Side-chain edits in a minibinder designed against adenylyl-sulfate kinase

The target was an archaeal adenylyl-sulfate kinase.

Target sequence: MMIILIAGLPASGKSTIATTLARKFKATVLRTDLIRKQLFDNPTYSNEEKLLVYKVTFLIVEYLAKSGITVILDGTFYKMNLRQKAYEVGRNTGTKVFVIECSAPETVIRERMERRKLRSSLSDANFEVYKKIEKKFEPIRRAHIVLDTSRSVRENIREIMKRIPH

Starting binder sequence: SDDDEEDDEEFERLKERIRERLRKRGGDDDEEKAERLIAKLEEVFAILKEERRSGENPGAIKFHLRPLKILVNMI

Folding the sequences together gives this model.
Amino acid sequence: MMIILIAGLPASGKSTIATTLARKFKATVLRTDLIRKQLFDNPTYSNEEKLLVYKVTFLIVEYLAKSGITVILDGTFYKMNLRQKAYEVGRNTGTKVFVIECSAPETVIRERMERRKLRSSLSDANFEVYKKIEKKFEPIRRAHIVLDTSRSVRENIREIMKRIPH
Amino acid sequence: SDDDEEDDEEFERLKERIRERLRKRGGDDDEEKAERLIAKLEEVFAILKEERRSGENPGAIKFHLRPLKILVNMI
Repeated sequence: MMIILIAGLPASGKSTIATTLARKFKATVLRTDLIRKQLFDNPTYSNEEKLLVYKVTFLIVEYLAKSGITVILDGTFYKMNLRQKAYEVGRNTGTKVFVIECSAPETVIRERMERRKLRSSLSDANFEVYKKIEKKFEPIRRAHIVLDTSRSVRENIREIMKRIPH
Repeated sequence: SDDDEEDDEEFERLKERIRERLRKRGGDDDEEKAERLIAKLEEVFAILKEERRSGENPGAIKFHLRPLKILVNMI
């Protein structure tokens, strides 16, 4: 039983990795974007809203980890203090924490965003958000697993399984 | 009070939904994990009920019910 934090920029392949790992580990996936939608009918993405989303997320992580349920956190986690919260919860629950950073070449990111959108104007706005978050993304300095999600899911899962107990 | 009773009834319903969701998951240990989660939640809510009775943190139970609903939906 463990806590797995998956971090990375938008369209970096986090959700595919999270879903695949959840099946292997019988884990519960907590997506911060889904938690936000359950907390707020009309999300504004204000700083106050973000704070509440993460507070609720880590409260849920603590309950699940104390119960022996493996948890996968799927979010951008671009700030170091948010990633530090995962380690704090791990210490408080006696649970090991593993961090996986998902990345992909920028051209692959653009292609993924275009496929996900029905209109080109929405694709442009989403890439602007990507660039803004990229500028704000604080480097992950503690030991962690780095994936290139332009490689196959099978290759990336093999790399994870070398480094995480199973 | 009527609000307090409704909140307590909702907590009971959510505990049963936890059992149901983890049973559906089909893991060998999932019933034990469900009872461990429920026991932890009961410990937390017992403290919150005592604070409600004493007048401290009068909305704390209602505040904690929402994350619990989200937890049930995610498991």

All structures and outcomes described here were computed, and none was confirmed by experiment.

The first candidate carried R36Y in the binder's second helix, where Arg36 lay against target Ser67 and hydrogen-bonded to its backbone. Relative to the starting design, which served as the first template, predicted binding deteriorated sharply. The complex could no longer be modelled reliably, perhaps because a rigid ring could not reproduce arginine's flexible reach to the backbone. Arg36 was retained.

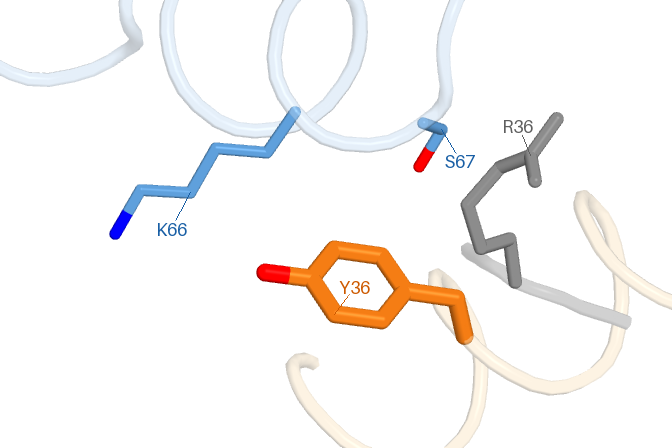
R36Y is shown with the old side chain in gray, the new one in orange, and target Lys66 and Ser67 in blue. These views use one predicted model apiece and draw its polar contacts as dashes; the discussion ignores those that don't recur across predictions.

The edit R25E reversed a charge in the first helix, where Arg25 hydrogen-bonded to the backbone of target Lys26. It rendered the modelled binder far less sticky toward the target and was discarded. No dependable binding arrangement emerged. Glutamate cannot ordinarily donate a hydrogen bond to a backbone carbonyl, so the edit may have released an anchor on this target loop.

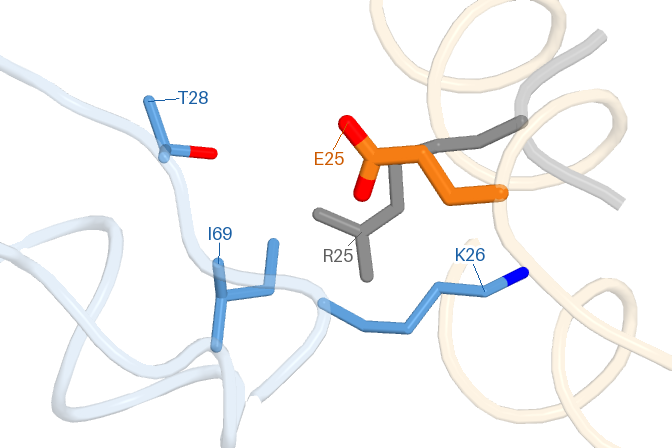
R25E is overlaid on the template's pose beside target Lys26, Thr28 and Ile69.

The next candidate combined D2S, L41I and E56L. Of the original residues, only Leu41 in the second helix had a steady partner, target Tyr63. The net result was improved predicted binding, and this candidate became the template. Ile41 still rested on Tyr63, while binder Ser2 and Leu56 made no lasting contact. The branched isoleucine or the removal of negative charge might have helped, but the contacts did not explain the gain.

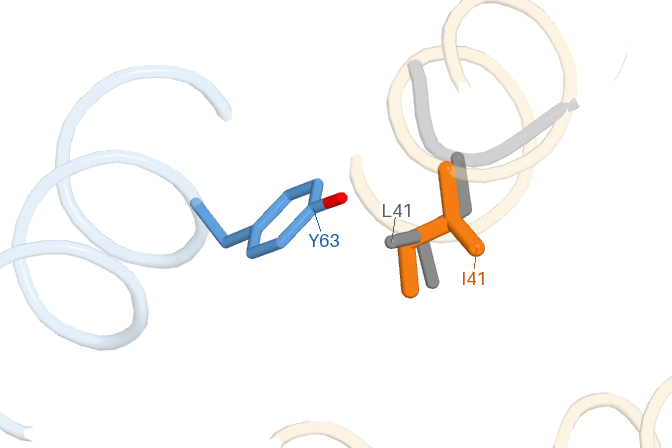
L41I is shown with target Tyr63.

The edit K40Y replaced a second-helix lysine that lay against target Tyr63 and Lys66, close to the latter's positive charge. The variant was expected to bind much more tightly than the template, which it replaced. Tyr40 kept both neighbours and also packed against and hydrogen-bonded to target Glu62. Meanwhile, binder Leu37 lost its backbone hydrogen bond to target Ser67, and binder Val44 left Tyr63. Relief of repulsion between the lysines was a plausible cause of the gain, with the new contacts possibly contributing.

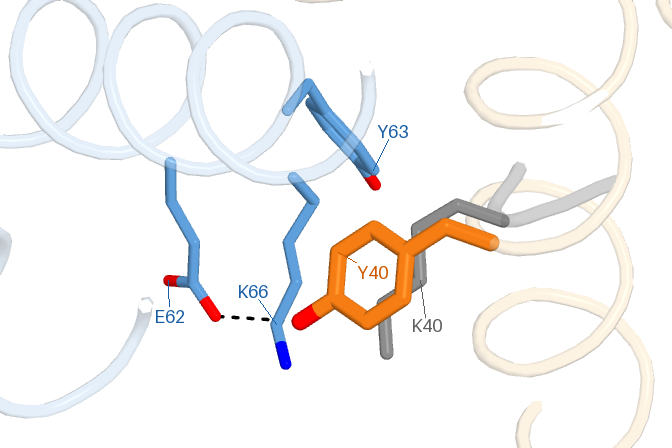
K40Y is shown among target Glu62, Tyr63 and Lys66.

F45W, R66H and P67D were then introduced together. Binder Phe45 only grazed target Tyr63; in the third helix, Arg66 packed against target Leu39 and bonded to its backbone, and Pro67 rested on target Val56 and Leu59. The combination greatly weakened predicted binding and was dropped. Trp45 had no steady partner, His66 kept the packing without the hydrogen bond, and Asp67 touched only Leu59. A carboxylate on a hydrophobic surface was a likely liability, although its effect was not isolated.

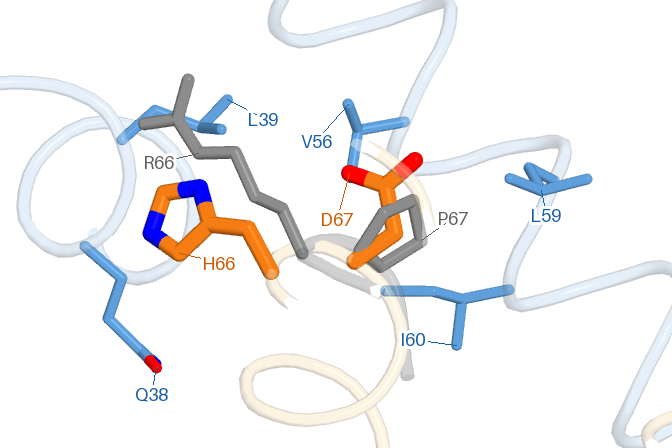
P67D and R66H are shown with target Gln38, Leu39, Val56, Leu59 and Ile60.

The edit L71E altered a third-helix leucine nestled among target Ile60, Tyr63 and Leu64. Against the template, computed binding deteriorated severely, and the leucine stayed. The binder could not be placed with confidence. Burying glutamate among these largely nonpolar side chains would probably strip it of water without offering a compensating charge.

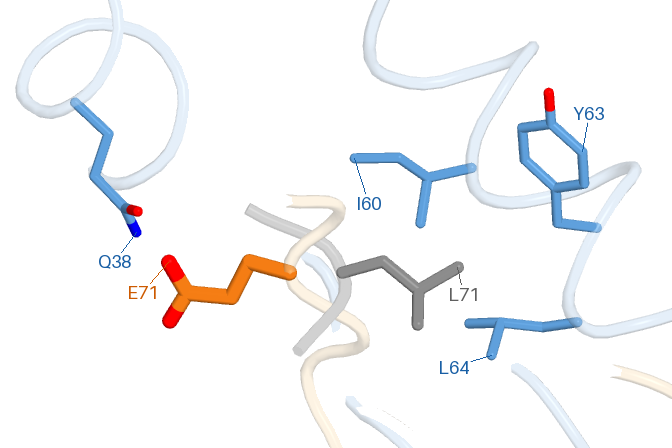
L71E is overlaid on the template's pose with target Gln38, Ile60, Tyr63 and Leu64.

With R66K, lysine replaced the arginine that lay on target Leu39 and bonded to its backbone. This left the binder no more or less sticky in the prediction, so the template stood. Binder Lys66 still packed against Leu39 but bonded to the backbone of target Gln38 instead, suggesting that either long, basic side chain could serve here.

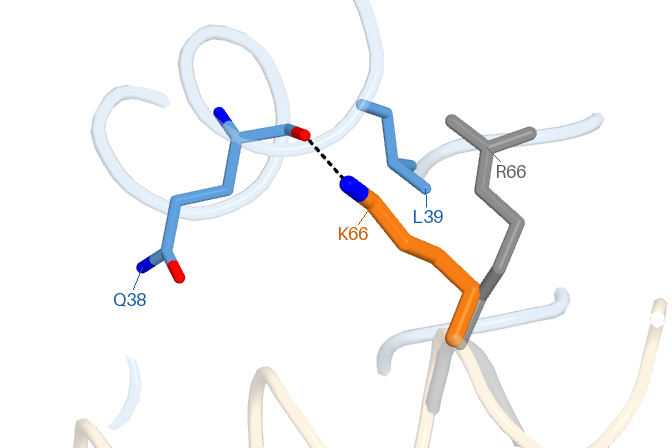
R66K is shown beside target Gln38 and Leu39.

Another candidate combined G26F, L37K and L71T. Binder Gly26, in a loop, brushed target Lys26; Leu37 in the second helix lay on target Tyr63 and Ser67; and binder Leu71 met target Ile60, Tyr63 and Leu64. The overall prediction was much poorer binding, and none of the edits was kept. No reliable complex was obtained. Exchanging both leucines for polar residues may have undermined the hydrophobic contact, though losing the flexible glycine could also have mattered.

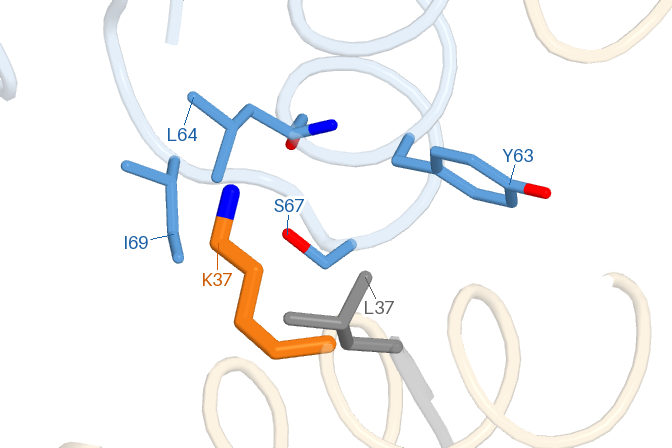
L37K is overlaid on the template's pose with target Tyr63, Leu64, Ser67 and Ile69.

The edit N73D changed a third-helix asparagine that hydrogen-bonded to target Gln38. The variant was expected to bind about as well as the template and was not adopted. Asp73 only skimmed Gln38, while binder Phe63 gained contact with target Lys55. The hydrogen bond was perhaps worth little, or its loss was offset by the new packing.

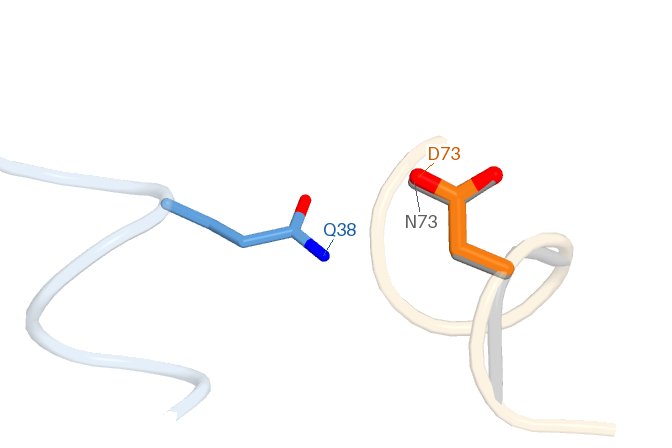
N73D is shown with target Gln38.

The edit K33S shortened a second-helix side chain that rested on target loop residues Gly68 and Ile69. It left predicted binding essentially unchanged, and Lys33 remained. Ser33 touched only Ile69, but binder Asp30 formed a salt bridge with target Lys26, and binder Phe63 and His64 met target Lys55 and Leu59, respectively. These adjustments may have compensated for the shorter reach.

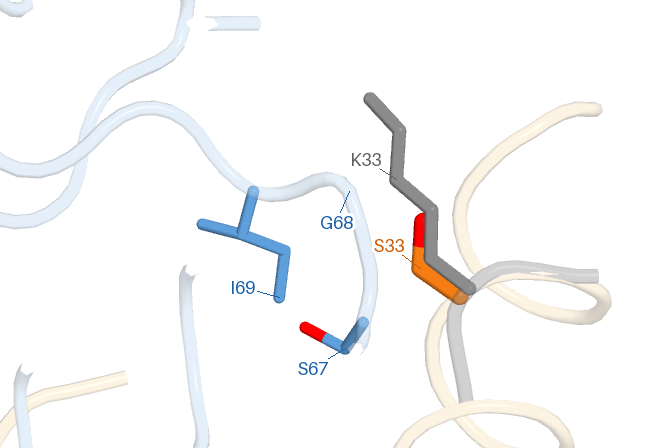
K33S is shown beside target Ser67, Gly68 and Ile69.

In the third helix, L68Y replaced a leucine that lay against target Tyr63. Relative to the template, predicted binding deteriorated markedly, and the edit was rejected. Tyr68 kept that contact and added a hydrogen bond to Tyr63, yet binder Tyr40 lost its bond to target Glu62 and binder Pro67 left target Val56. The larger ring seemed to disturb the surrounding fit more than its hydrogen bond could repay.

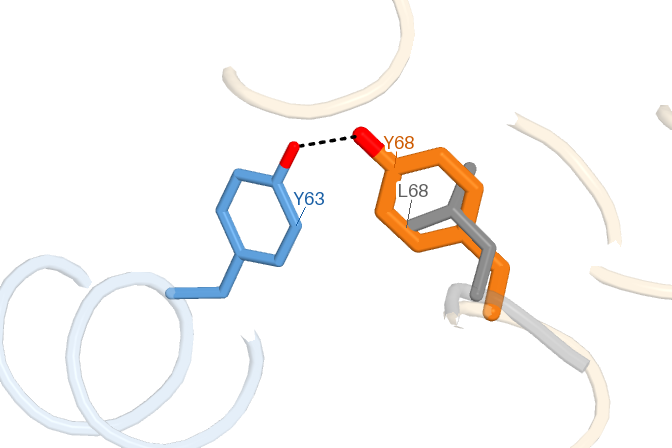
L68Y is shown with target Tyr63.

R25S, L37V and R66H were next tested together. Binder Arg25 and Arg66 bonded to the backbones of target Lys26 and Leu39, respectively, and binder Leu37 touched target Tyr63 and Ser67. The edits made the modelled binder much less sticky and were set aside. Ser25 had no steady contact, Val37 reached only Ser67, and His66 lay on Leu39 without bonding. Binder Leu22 and Lys33 also lost contacts with the target's Gly68–Ile69 loop, and binder Leu71 left target Ile60. This loosening probably outweighed new packing by binder Phe63 and His64, but could not be assigned to any single edit.

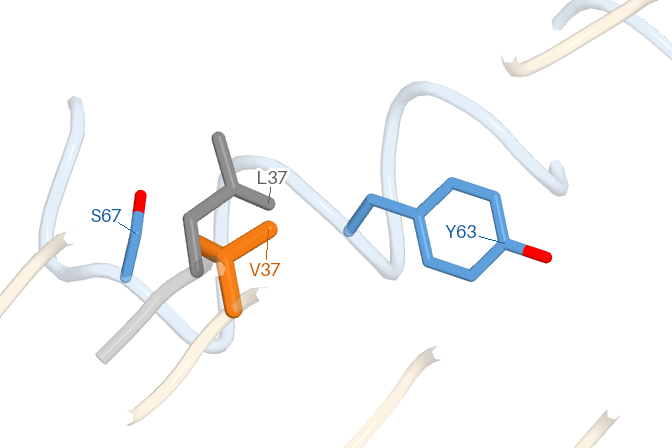
L37V is shown beside target Tyr63 and Ser67.

The edit L37Y enlarged the same leucine, which sat against target Tyr63 and Ser67. The result was far poorer predicted binding, so Leu37 was kept. No trustworthy placement of the binder was found. The space may have been too tight for an aromatic ring, and a preference for leucine's size and character would also fit the candidates containing lysine or valine here.

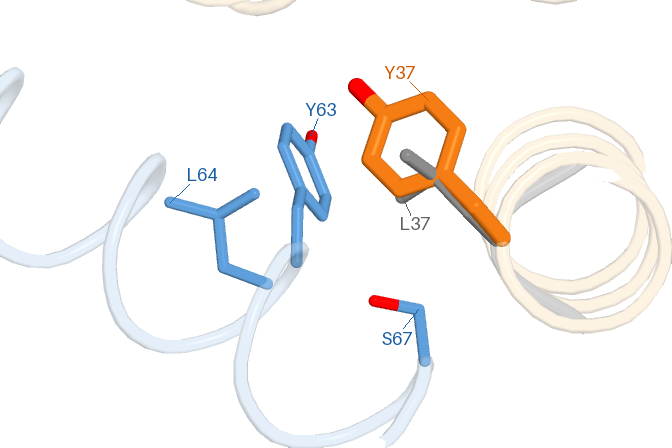
L37Y is shown with target Tyr63, Leu64 and Ser67.

The edit P67T replaced the third-helix proline that rested on target Val56 and Leu59. This variant was expected to bind more tightly than the template and was carried forward. Thr67 preserved both contacts and reached target Ile60, while binder Phe63 settled onto target Lys55, Val56 and Leu59. Removing proline may have let the helix seat more closely, and threonine, unlike the aspartate tried earlier, offered a methyl group and no charge.

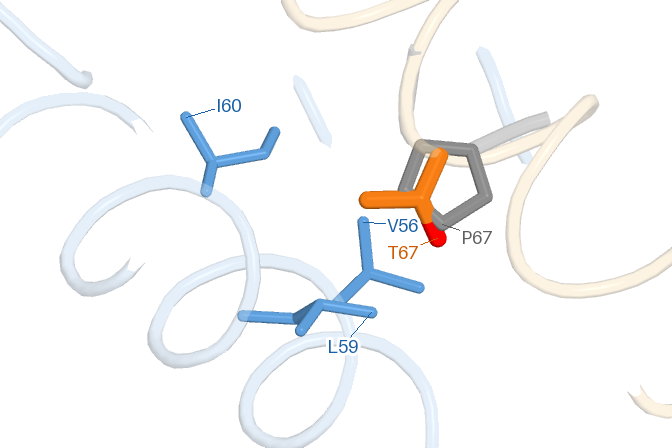
P67T is shown among target Val56, Leu59 and Ile60.

R66H was then examined alone, with Arg66 still packed against target Leu39 and bonded to its backbone. The edit left computed binding about the same and was not retained. His66 made only glancing contact with target Gln38 and Leu39. The backbone bond thus appeared dispensable, suggesting that the earlier losses involving R66H arose mainly from the accompanying edits, although the template had since changed.

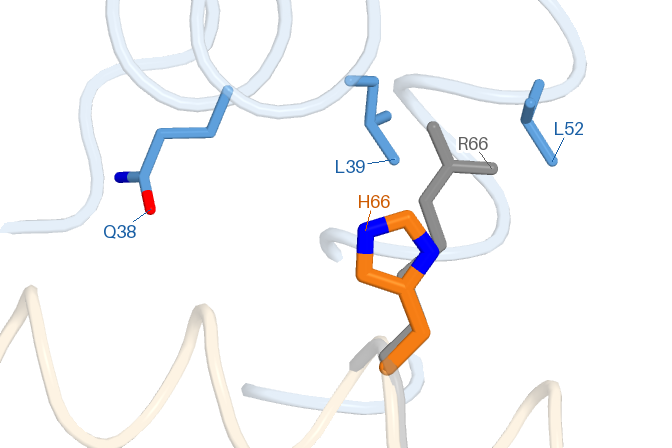
R66H is shown with target Gln38, Leu39 and Leu52.

In the second helix, I41R replaced the isoleucine lying on target Tyr63. Compared with the template, predicted binding deteriorated steeply, and Ile41 stayed. Arg41 both packed against and hydrogen-bonded to Tyr63, but binder Leu37 and Tyr40 lost their packing against target Ser67 and Glu62, respectively. A long, charged side chain probably fitted poorly in the nonpolar cluster around that ring.

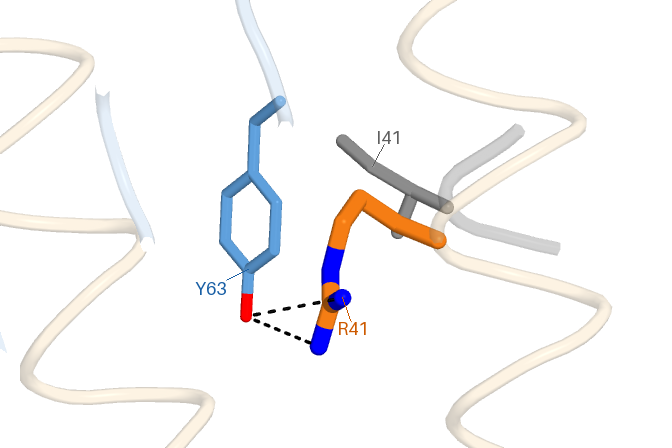
I41R is shown beside target Tyr63.

The edit Y40L removed the tyrosine that bonded to target Glu62 and lay across it, Tyr63 and Lys66. The binder was predicted to be about as sticky as before, and the template was kept. Leu40 touched only target Lys66, while contacts shifted elsewhere, including the return of binder Val44 to target Tyr63. This suggested that the earlier gain at position 40 owed more to removing lysine than to tyrosine's hydrogen bond.

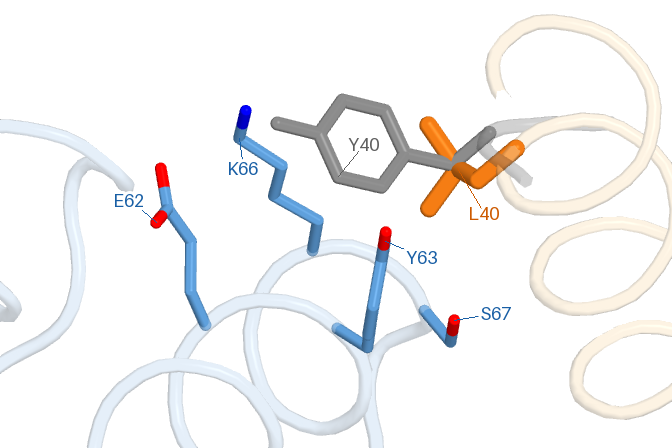
Y40L is shown with target Glu62, Tyr63, Lys66 and Ser67.

The best design overall carried D2S, K40Y, L41I, E56L and P67T. Its interface was modelled with confidence, and it was predicted to bind far better than the starting design.

Final binder sequence: SSDDEEDDEEFERLKERIRERLRKRGGDDDEEKAERLIAYIEEVFAILKEERRSGLNPGAIKFHLRTLKILVNMI

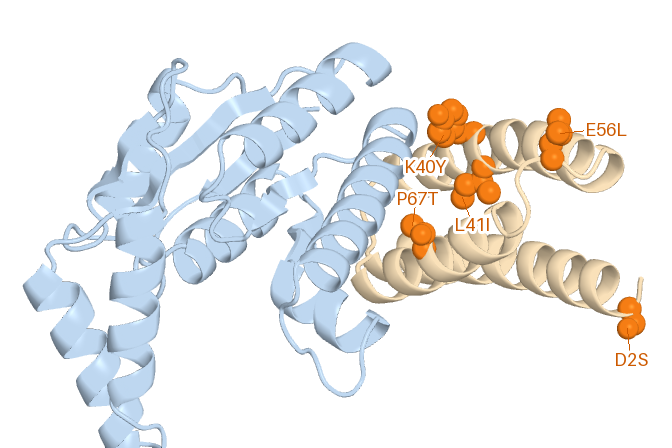
The final complex is shown with the target in pale blue, the binder in pale orange, and side chains that differ from the start as orange spheres.

Taken together, the predictions favored a closely fitted nonpolar surface around target Tyr63, supplied by binder Leu37, Ile41, Leu68 and Leu71. Binder Ile70 and Met74, which were never edited, extended that surface toward target Ile35. The predictions also favored an uncharged residue, tyrosine or leucine, at binder position 40 beside target Lys66, and threonine over proline at position 67, facing target Val56, Leu59 and Ile60. Binder Arg25 and Arg36 appeared worth preserving as hydrogen-bond donors to the target backbone, whereas positions 33, 66 and 73 tolerated the single edits tried. The changes to avoid were charges within the hydrophobic contact and aromatic rings at binder positions 37 or 68, even where the new side chain offered a hydrogen bond to target Tyr63.